# Minibinder design against adenylate kinase

Adenylate kinase is the enzyme that converts ATP and AMP into two molecules of ADP. The site studied here spanned several of its helices and neighbouring loops, with hydrophobic patches among charged side chains.

Target sequence: MLNIVIFGAPGSGKGTQSERIVEKYGINHISTGDVLRAEIKNGTELGKTAKGYIDQGQLIPDELMVDILASVFDSFKDSKGVIFDGFPRTIPQAEALKVMLKERGQDISVMLDLDVPEEELMTRLIKRGKESGRADDNEETIKKRLVVYNTQTSPLKEYYKGEGKYQHINGLGTMEGIFEDICKAVDTL

Starting binder, 63 residues: SYKELIKKYSKRFKINFESGITIDQLVKYYEKFKEKYKKEGLSDEEIFDKFNIEKYIEYLEYQ

Computed backbone of the complex, before any changes:
Amino acid sequence: MLNIVIFGAPGSGKGTQSERIVEKYGINHISTGDVLRAEIKNGTELGKTAKGYIDQGQLIPDELMVDILASVFDSFKDSKGVIFDGFPRTIPQAEALKVMLKERGQDISVMLDLDVPEEELMTRLIKRGKESGRADDNEETIKKRLVVYNTQTSPLKEYYKGEGKYQHINGLGTMEGIFEDICKAVDTL
Amino acid sequence: SYKELIKKYSKRFKINFESGITIDQLVKYYEKFKEKYKKEGLSDEEIFDKFNIEKYIEYLEYQ
Repeated sequence: MLNIVIFGAPGSGKGTQSERIVEKYGINHISTGDVLRAEIKNGTELGKTAKGYIDQGQLIPDELMVDILASVFDSFKDSKGVIFDGFPRTIPQAEALKVMLKERGQDISVMLDLDVPEEELMTRLIKRGKESGRADDNEETIKKRLVVYNTQTSPLKEYYKGEGKYQHINGLGTMEGIFEDICKAVDTL
Repeated sequence: SYKELIKKYSKRFKINFESGITIDQLVKYYEKFKEKYKKEGLSDEEIFDKFNIEKYIEYLEYQ
């Protein structure tokens, strides 16, 4: 079973690389955002509960997020594995994910860290903001987002390093070159 | 009236403030979001609900 956690800052190209990984290795994709949208839209019991937290301005508890992801994980028939996109985001979530997989005789194979230098992310996000007209497209706001991203993800990188599952991917270069580096990392597992 | 709605649901938008987005920025972004989805026939209530969910997901994804 090939179970991947993929990390990448806003503007890193993580979404595109995730799609290519899914196609090449025949694994399923779990995006936290897409899963939440679907569960809420479909009115599942887990989706209704999650919606309640969102409506009250409260964070969805880590256990509920893992239950939602577990439900989606279990829905994949004859799966070769899963790529987790946007999860985990906290140490309790990472521990809960480990437990959920272990209960199914599985584990995380690798955590891919798609690393793009801040200057390059800034250039991409400013350009995207100008084209979309988003209110949060200025340099100051983007810098604050990147600080938050780095602060929240640093403990998770150390967590996966401690388990021998961390893999740095240089996110500079062509999408094809970056994908080749990803494949080298995955193929050595 | 959108600012009044934000004040009423300030707990929901607290997450966005912790990400560094001001109320004025959020109002501006909501107006663009609203224009997009009015063209698709969504009611104001449906649009606000969708916006709230999308901002929460954006917070989770750090964008």

All structures and binding outcomes were computed, not measured. Each trial mutated the working design, the best binder up to that point, and was compared with it.

## Contacts across the three binder helices

Trial 1 changed isoleucine 15 to tyrosine and tyrosine 29 to aspartate. In helix 1, Ile15 had grazed target Gly57 and Leu59, while Tyr29 in helix 2 had rested against target Arg134. Predicted binding went down, and no reliable pose emerged. Aspartate may have been too short to replace the ring, despite its complementary charge.

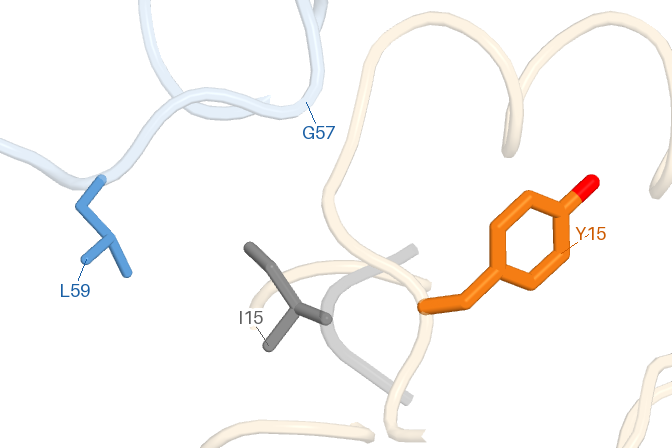
Isoleucine 15 to tyrosine, overlaid on the earlier pose by target Gly57 and Leu59, with the old side chain gray, the new one orange and target residues blue. The close-ups each come from a single predicted structure, whose polar contacts are dashed; the description keeps to bonds found in a majority of the models.

Trial 2 changed arginine 12 to glutamine and isoleucine 57 to proline. Arg12 had lain against target Asp55, hydrogen bonding to its backbone, and Ile57 in helix 3 had packed against target Gly33, Leu36 and Arg37. The binder's modelled hold loosened, leaving its placement uncertain. Proline, which lacks a backbone NH, probably disturbed helix 3.

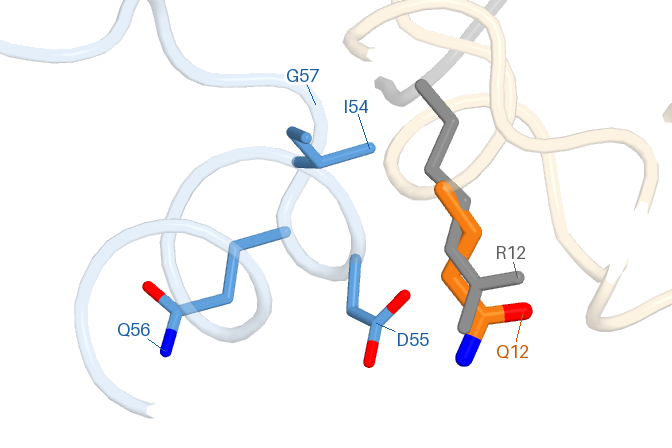
Arginine 12 to glutamine, overlaid on the earlier pose near target Asp55.

## Helix 3 and the target's charged residues

Trial 3 changed glutamate 54 to aspartate and tyrosine 56 to tryptophan. Glu54 had formed a salt bridge with target Arg37. Tyr56 had contacted target Ile54 and Ile60, hydrogen bonding to the latter's backbone. Grafting these onto the working design weakened its predicted grip, and the model settled on no pose. The shorter acid may have missed Arg37, or the larger ring may have fitted poorly.

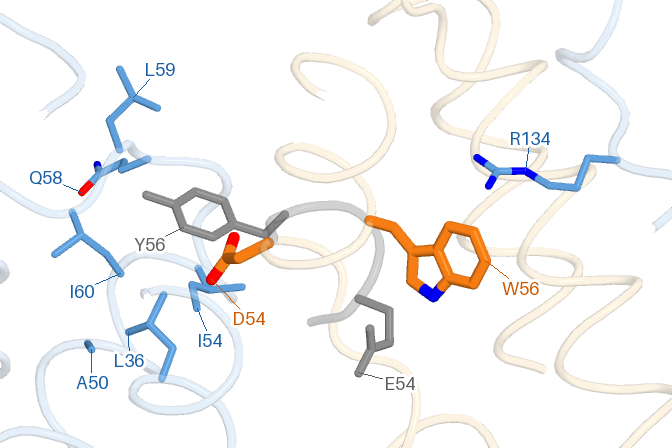
Tyrosine 56 to tryptophan and glutamate 54 to aspartate, overlaid on the earlier pose near target Ile54 and Ile60.

Trial 4 changed arginine 12 to tyrosine, glutamate 58 to arginine and tyrosine 62 to lysine. Arg12 had engaged target Asp55. Glu58 had formed salt bridges with target Arg134 and Arg145, close to the like-charged Asp136, and Tyr62 had brushed target Pro10, Arg89, Arg145, Val148 and Tyr149. The variant was expected to bind less tightly and had no dependable pose. Two new positive charges facing arginines plausibly caused repulsion.

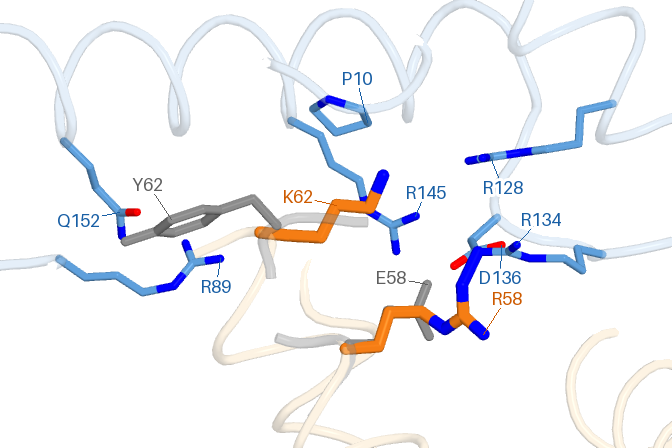
Tyrosine 62 to lysine and glutamate 58 to arginine, with target Arg89, Arg134 and Arg145.

Trial 5 changed glutamate 54 to tyrosine and tyrosine 62 to leucine, replacing the partner of target Arg37 and a ring with only light contacts. In terms of predicted binding, this was a step backward. No trustworthy complex was available, but losing the salt bridge was a likely cost.

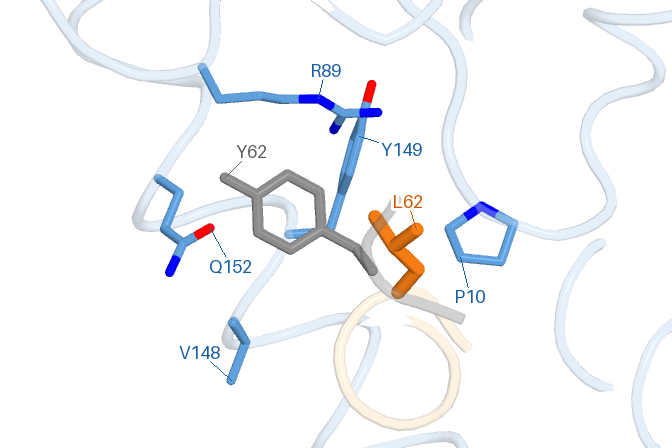
Tyrosine 62 to leucine, overlaid on the earlier pose by target Pro10, Arg89 and Tyr149.

Trial 6 changed aspartate 49 to serine, leucine 60 to glutamate and tyrosine 62 to isoleucine. Asp49 had paired with target Lys51 while lying near target Asp55, Leu60 had hydrogen bonded through its backbone to target Arg89, and Tyr62 had sat loosely. Computed binding moved downward, with the pose unresolved. A charge at position 60 may have been costly to bury.

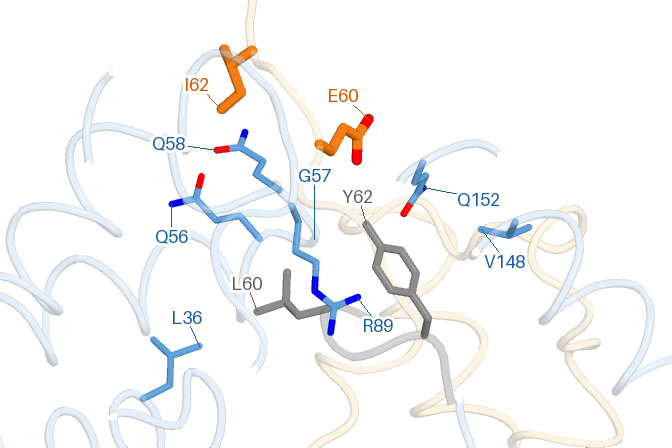
Tyrosine 62 to isoleucine and leucine 60 to glutamate, overlaid on the earlier pose with target Leu36, Arg89 and Val148.

Trial 7 changed arginine 12 to glutamate and leucine 60 to lysine, at the contacts with target Asp55 and Arg89, respectively. Predicted binding fell, and the binder could not be placed with confidence. Each new side chain may have been repelled by a target residue of like charge.

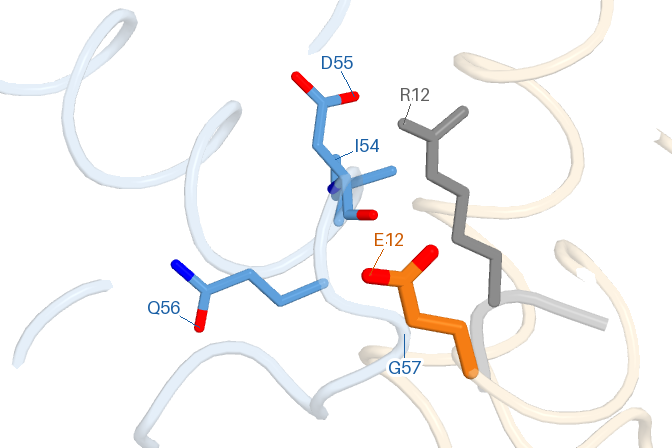
Arginine 12 to glutamate, overlaid on the earlier pose near target Asp55.

Trial 8 changed glutamate 54 to tryptophan and tyrosine 62 to asparagine. Glu54 had paired with target Arg37, and Tyr62 had skimmed the surface around target Pro10. The modelled hold slackened, without a convincing pose. Every replacement of Glu54 had accompanied a loss, suggesting that both its charge and its reach mattered, although it was never mutated alone.

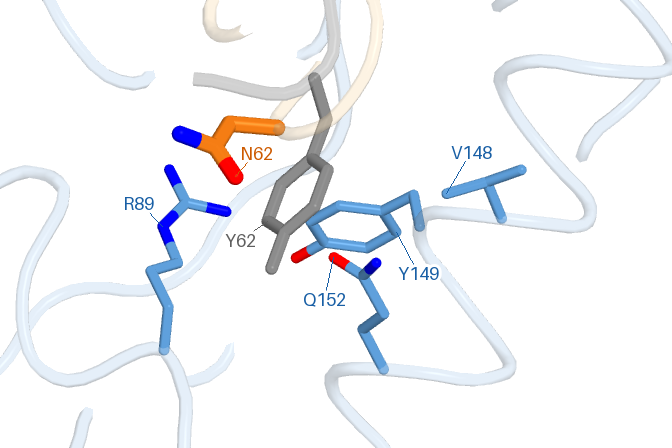
Tyrosine 62 to asparagine, overlaid on the earlier pose by target Arg89, Val148 and Tyr149.

## The target's Ile54 to Ile60 stretch and its surroundings

Trial 9 changed arginine 12 to phenylalanine and tyrosine 56 to glutamine. Arg12 had contacted target Asp55, and Tyr56 target Ile54 and Ile60. The predicted grip was about the same, and neither mutation was kept. Phe12 lay against target Ile54, Gly57, Gln58 and Leu59. Gln56 retained the tyrosine's contacts, including the hydrogen bond, and added target Leu59. Binder Tyr9 also reached target Gly57, and binder Ile53 reached target Ile54. The added packing may have offset the lost Asp55 contact.

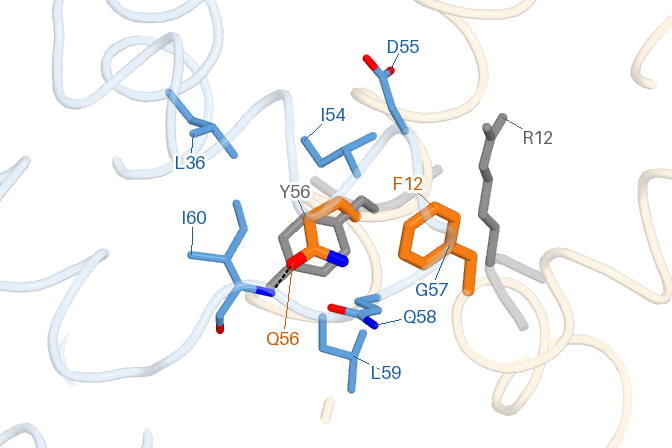
Tyrosine 56 to glutamine and arginine 12 to phenylalanine, with target Ile54, Asp55, Leu59 and Ile60.

Trial 10 changed glutamate 58 to lysine and glutamate 61 to lysine. Glu58 had bridged target Arg134 and Arg145, and Glu61 had just reached target Arg89. This binder was expected to attach less tightly, and its pose was uncertain. Reversing two charges beside arginines probably turned attraction into repulsion.

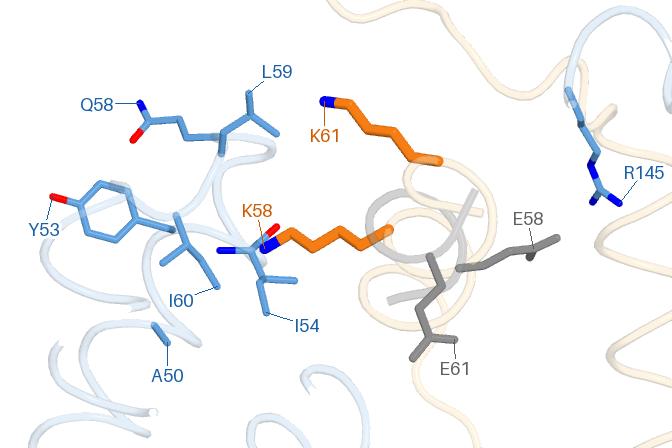
Glutamate 58 and glutamate 61 to lysine, overlaid on the earlier pose with target Ile54, Leu59 and Arg145.

Trial 11 changed lysine 11 to tyrosine and isoleucine 47 to valine. Lys11 in helix 1 had grazed target Gln56 and Gly57, while Ile47 in helix 3 had no persistent target contact. Predicted binding improved greatly, and both mutations entered the working design. Tyr11 lightly touched target Asp55, Gln56 and Gly57, and Val47 still made no steady contact. Elsewhere, binder Tyr56 gained packing against target Gln58, and the backbone of binder Glu61 hydrogen bonded to target Arg89. The binder may have seated better overall, but these modest changes did not explain so large a gain.

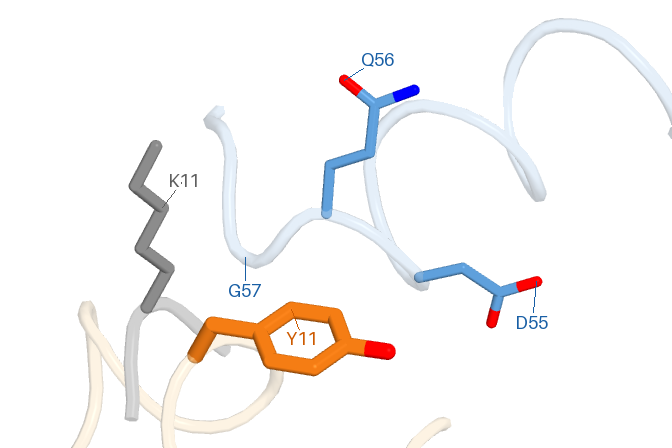
Lysine 11 to tyrosine beside target Asp55, Gln56 and Gly57.

## The helix 3 face and neighbouring helix 1 positions

Trial 12 changed isoleucine 15 to valine and tyrosine 62 to asparagine. Ile15 had brushed target Gly57 and Leu59, and Tyr62 by then packed against target Pro10 and Arg145. Computed binding moved upward, and both mutations were carried forward. Val15 kept the same light contacts, while Asn62 only grazed target Pro10 and Arg89. Binder Tyr11 now packed against target Gln56, although binder Glu58 came close to the like-charged target Asp136. Smaller side chains may have eased the fit. Asn62 had also appeared in trial 8, which pointed to Trp54 as the likelier problem there.

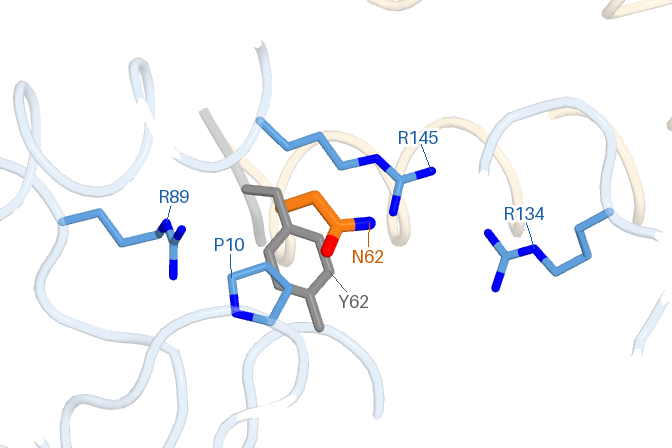
Tyrosine 62 to asparagine beside target Pro10, Arg89 and Arg145.

Trial 13 changed isoleucine 53 to leucine, isoleucine 57 to arginine and glutamate 58 to lysine. Ile53 had rested on target Ile40 and Lys51, Ile57 on target Gly33, Leu36 and Arg37, and Glu58 had paired with target Arg134. Predicted binding dropped sharply, with no credible pose. Arginine probably suited the snug spot beside target Arg37 poorly, and Lys58 removed a salt bridge.

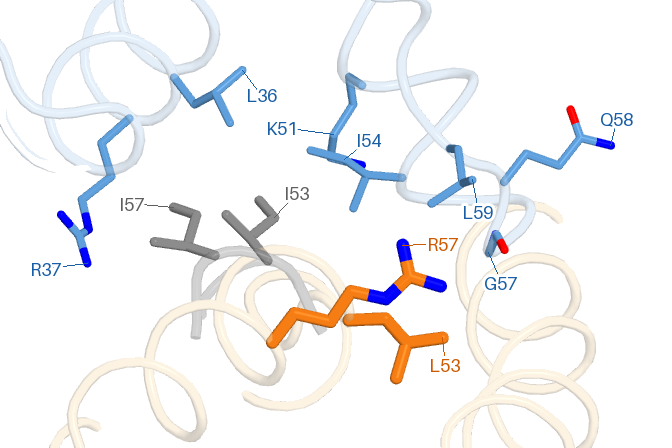
Isoleucine 57 to arginine and isoleucine 53 to leucine, overlaid on the earlier pose by target Leu36, Arg37 and Lys51.

Trial 14 changed isoleucine 53 to tryptophan and tyrosine 56 to valine. Ile53 had contacted target Ile40 and Lys51. Tyr56 had packed against target Ile54, Gln58 and Ile60, hydrogen bonding to the backbones of the last two. The modelled hold became far weaker, and no clear pose remained. Tryptophan may have crowded its site, while valine lacked the reach and polar tip shared by tyrosine and glutamine.

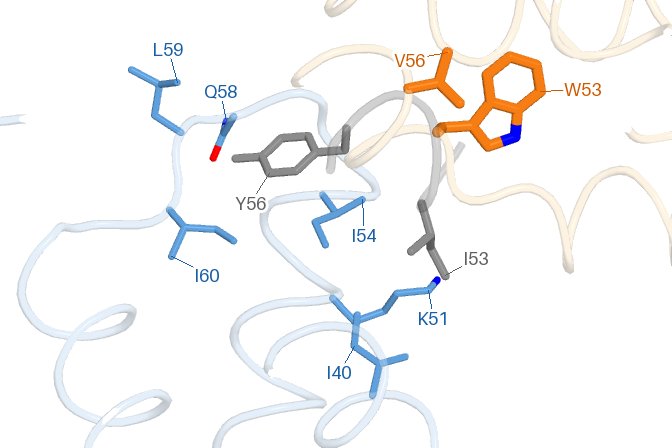
Tyrosine 56 to valine and isoleucine 53 to tryptophan, overlaid on the earlier pose by target Ile40, Lys51 and Ile60.

Trial 15 changed phenylalanine 17 to leucine, asparagine 52 to valine and tyrosine 59 to tryptophan. Phe17 in helix 1 had no steady target contact. In helix 3, Asn52 had skimmed target Ile54 and Asp55, and Tyr59 had packed against target Leu59. The predicted grip improved, and all three were kept. Leu17 still lacked steady contact, Val52 grazed target Ile54, and Trp59 stayed on target Leu59. Binder Arg12 gained a salt bridge and backbone hydrogen bond to target Asp55, and binder Ile21 reached target Ala135. Binder Asp49 left target Lys51 and Asp55, and Tyr56 lost its hydrogen bond to target Gln58. More hydrophobic side chains may have suited this patch, though no mutation was isolated.

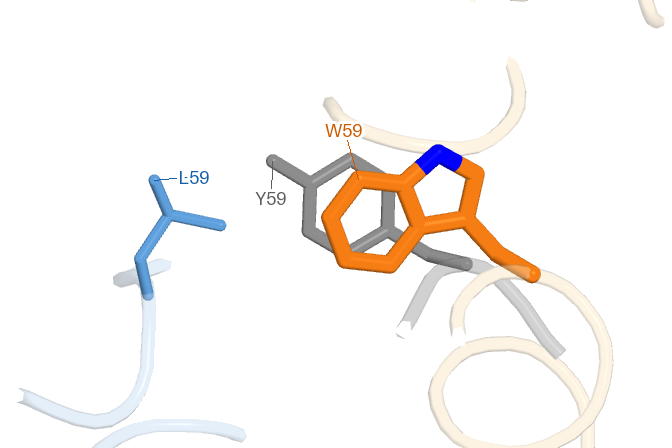
Tyrosine 59 to tryptophan against target Leu59.

## What the target wants from a binder

The best design combined the mutations of trials 11, 12 and 15. It had a confidently modelled interface and far better predicted binding than the start.

Final binder: SYKELIKKYSYRFKVNLESGITIDQLVKYYEKFKEKYKKEGLSDEEVFDKFVIEKYIEWLENQ

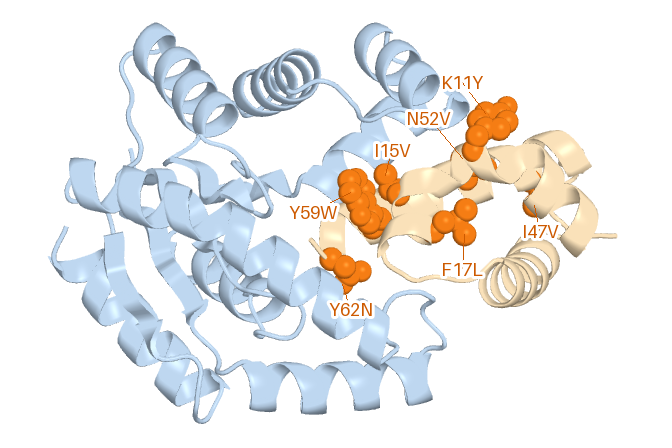
The final complex, with the target pale blue, the binder pale orange and side chains that differ from the start as orange spheres.

The predictions favored a hydrophobic face on helix 3: binder Ile53 against target Ile40 and Lys51, Ile57 against target Gly33, Leu36 and Arg37, Trp59 against target Leu59, and Leu60 against target Thr32. Position 56 appeared to need a long side chain with a polar tip, such as tyrosine or glutamine, to reach the backbone of target Ile60.

Around that face, they favored glutamates at binder positions 54 and 61, both paired with target Arg37 in the final model. The small, polar Asn62 ended up hydrogen bonded to target Arg128, Asp136 and Arg145, and the backbone of binder Gln63 to target Arg89. On helix 1, Tyr11 covered target Gln56 and Arg12 paired with target Asp55, although phenylalanine at 12 was tolerated alongside Gln56 in the binder. Binder Ile21 and Tyr29 held the target loop around Ala135.

The predictions disfavored positive charge at binder positions 57, 58, 60 and 61, proline within helix 3, replacing Glu54, and tryptophan at 53 or 56. Because mutations always came in groups, each of these preferences remained an inference.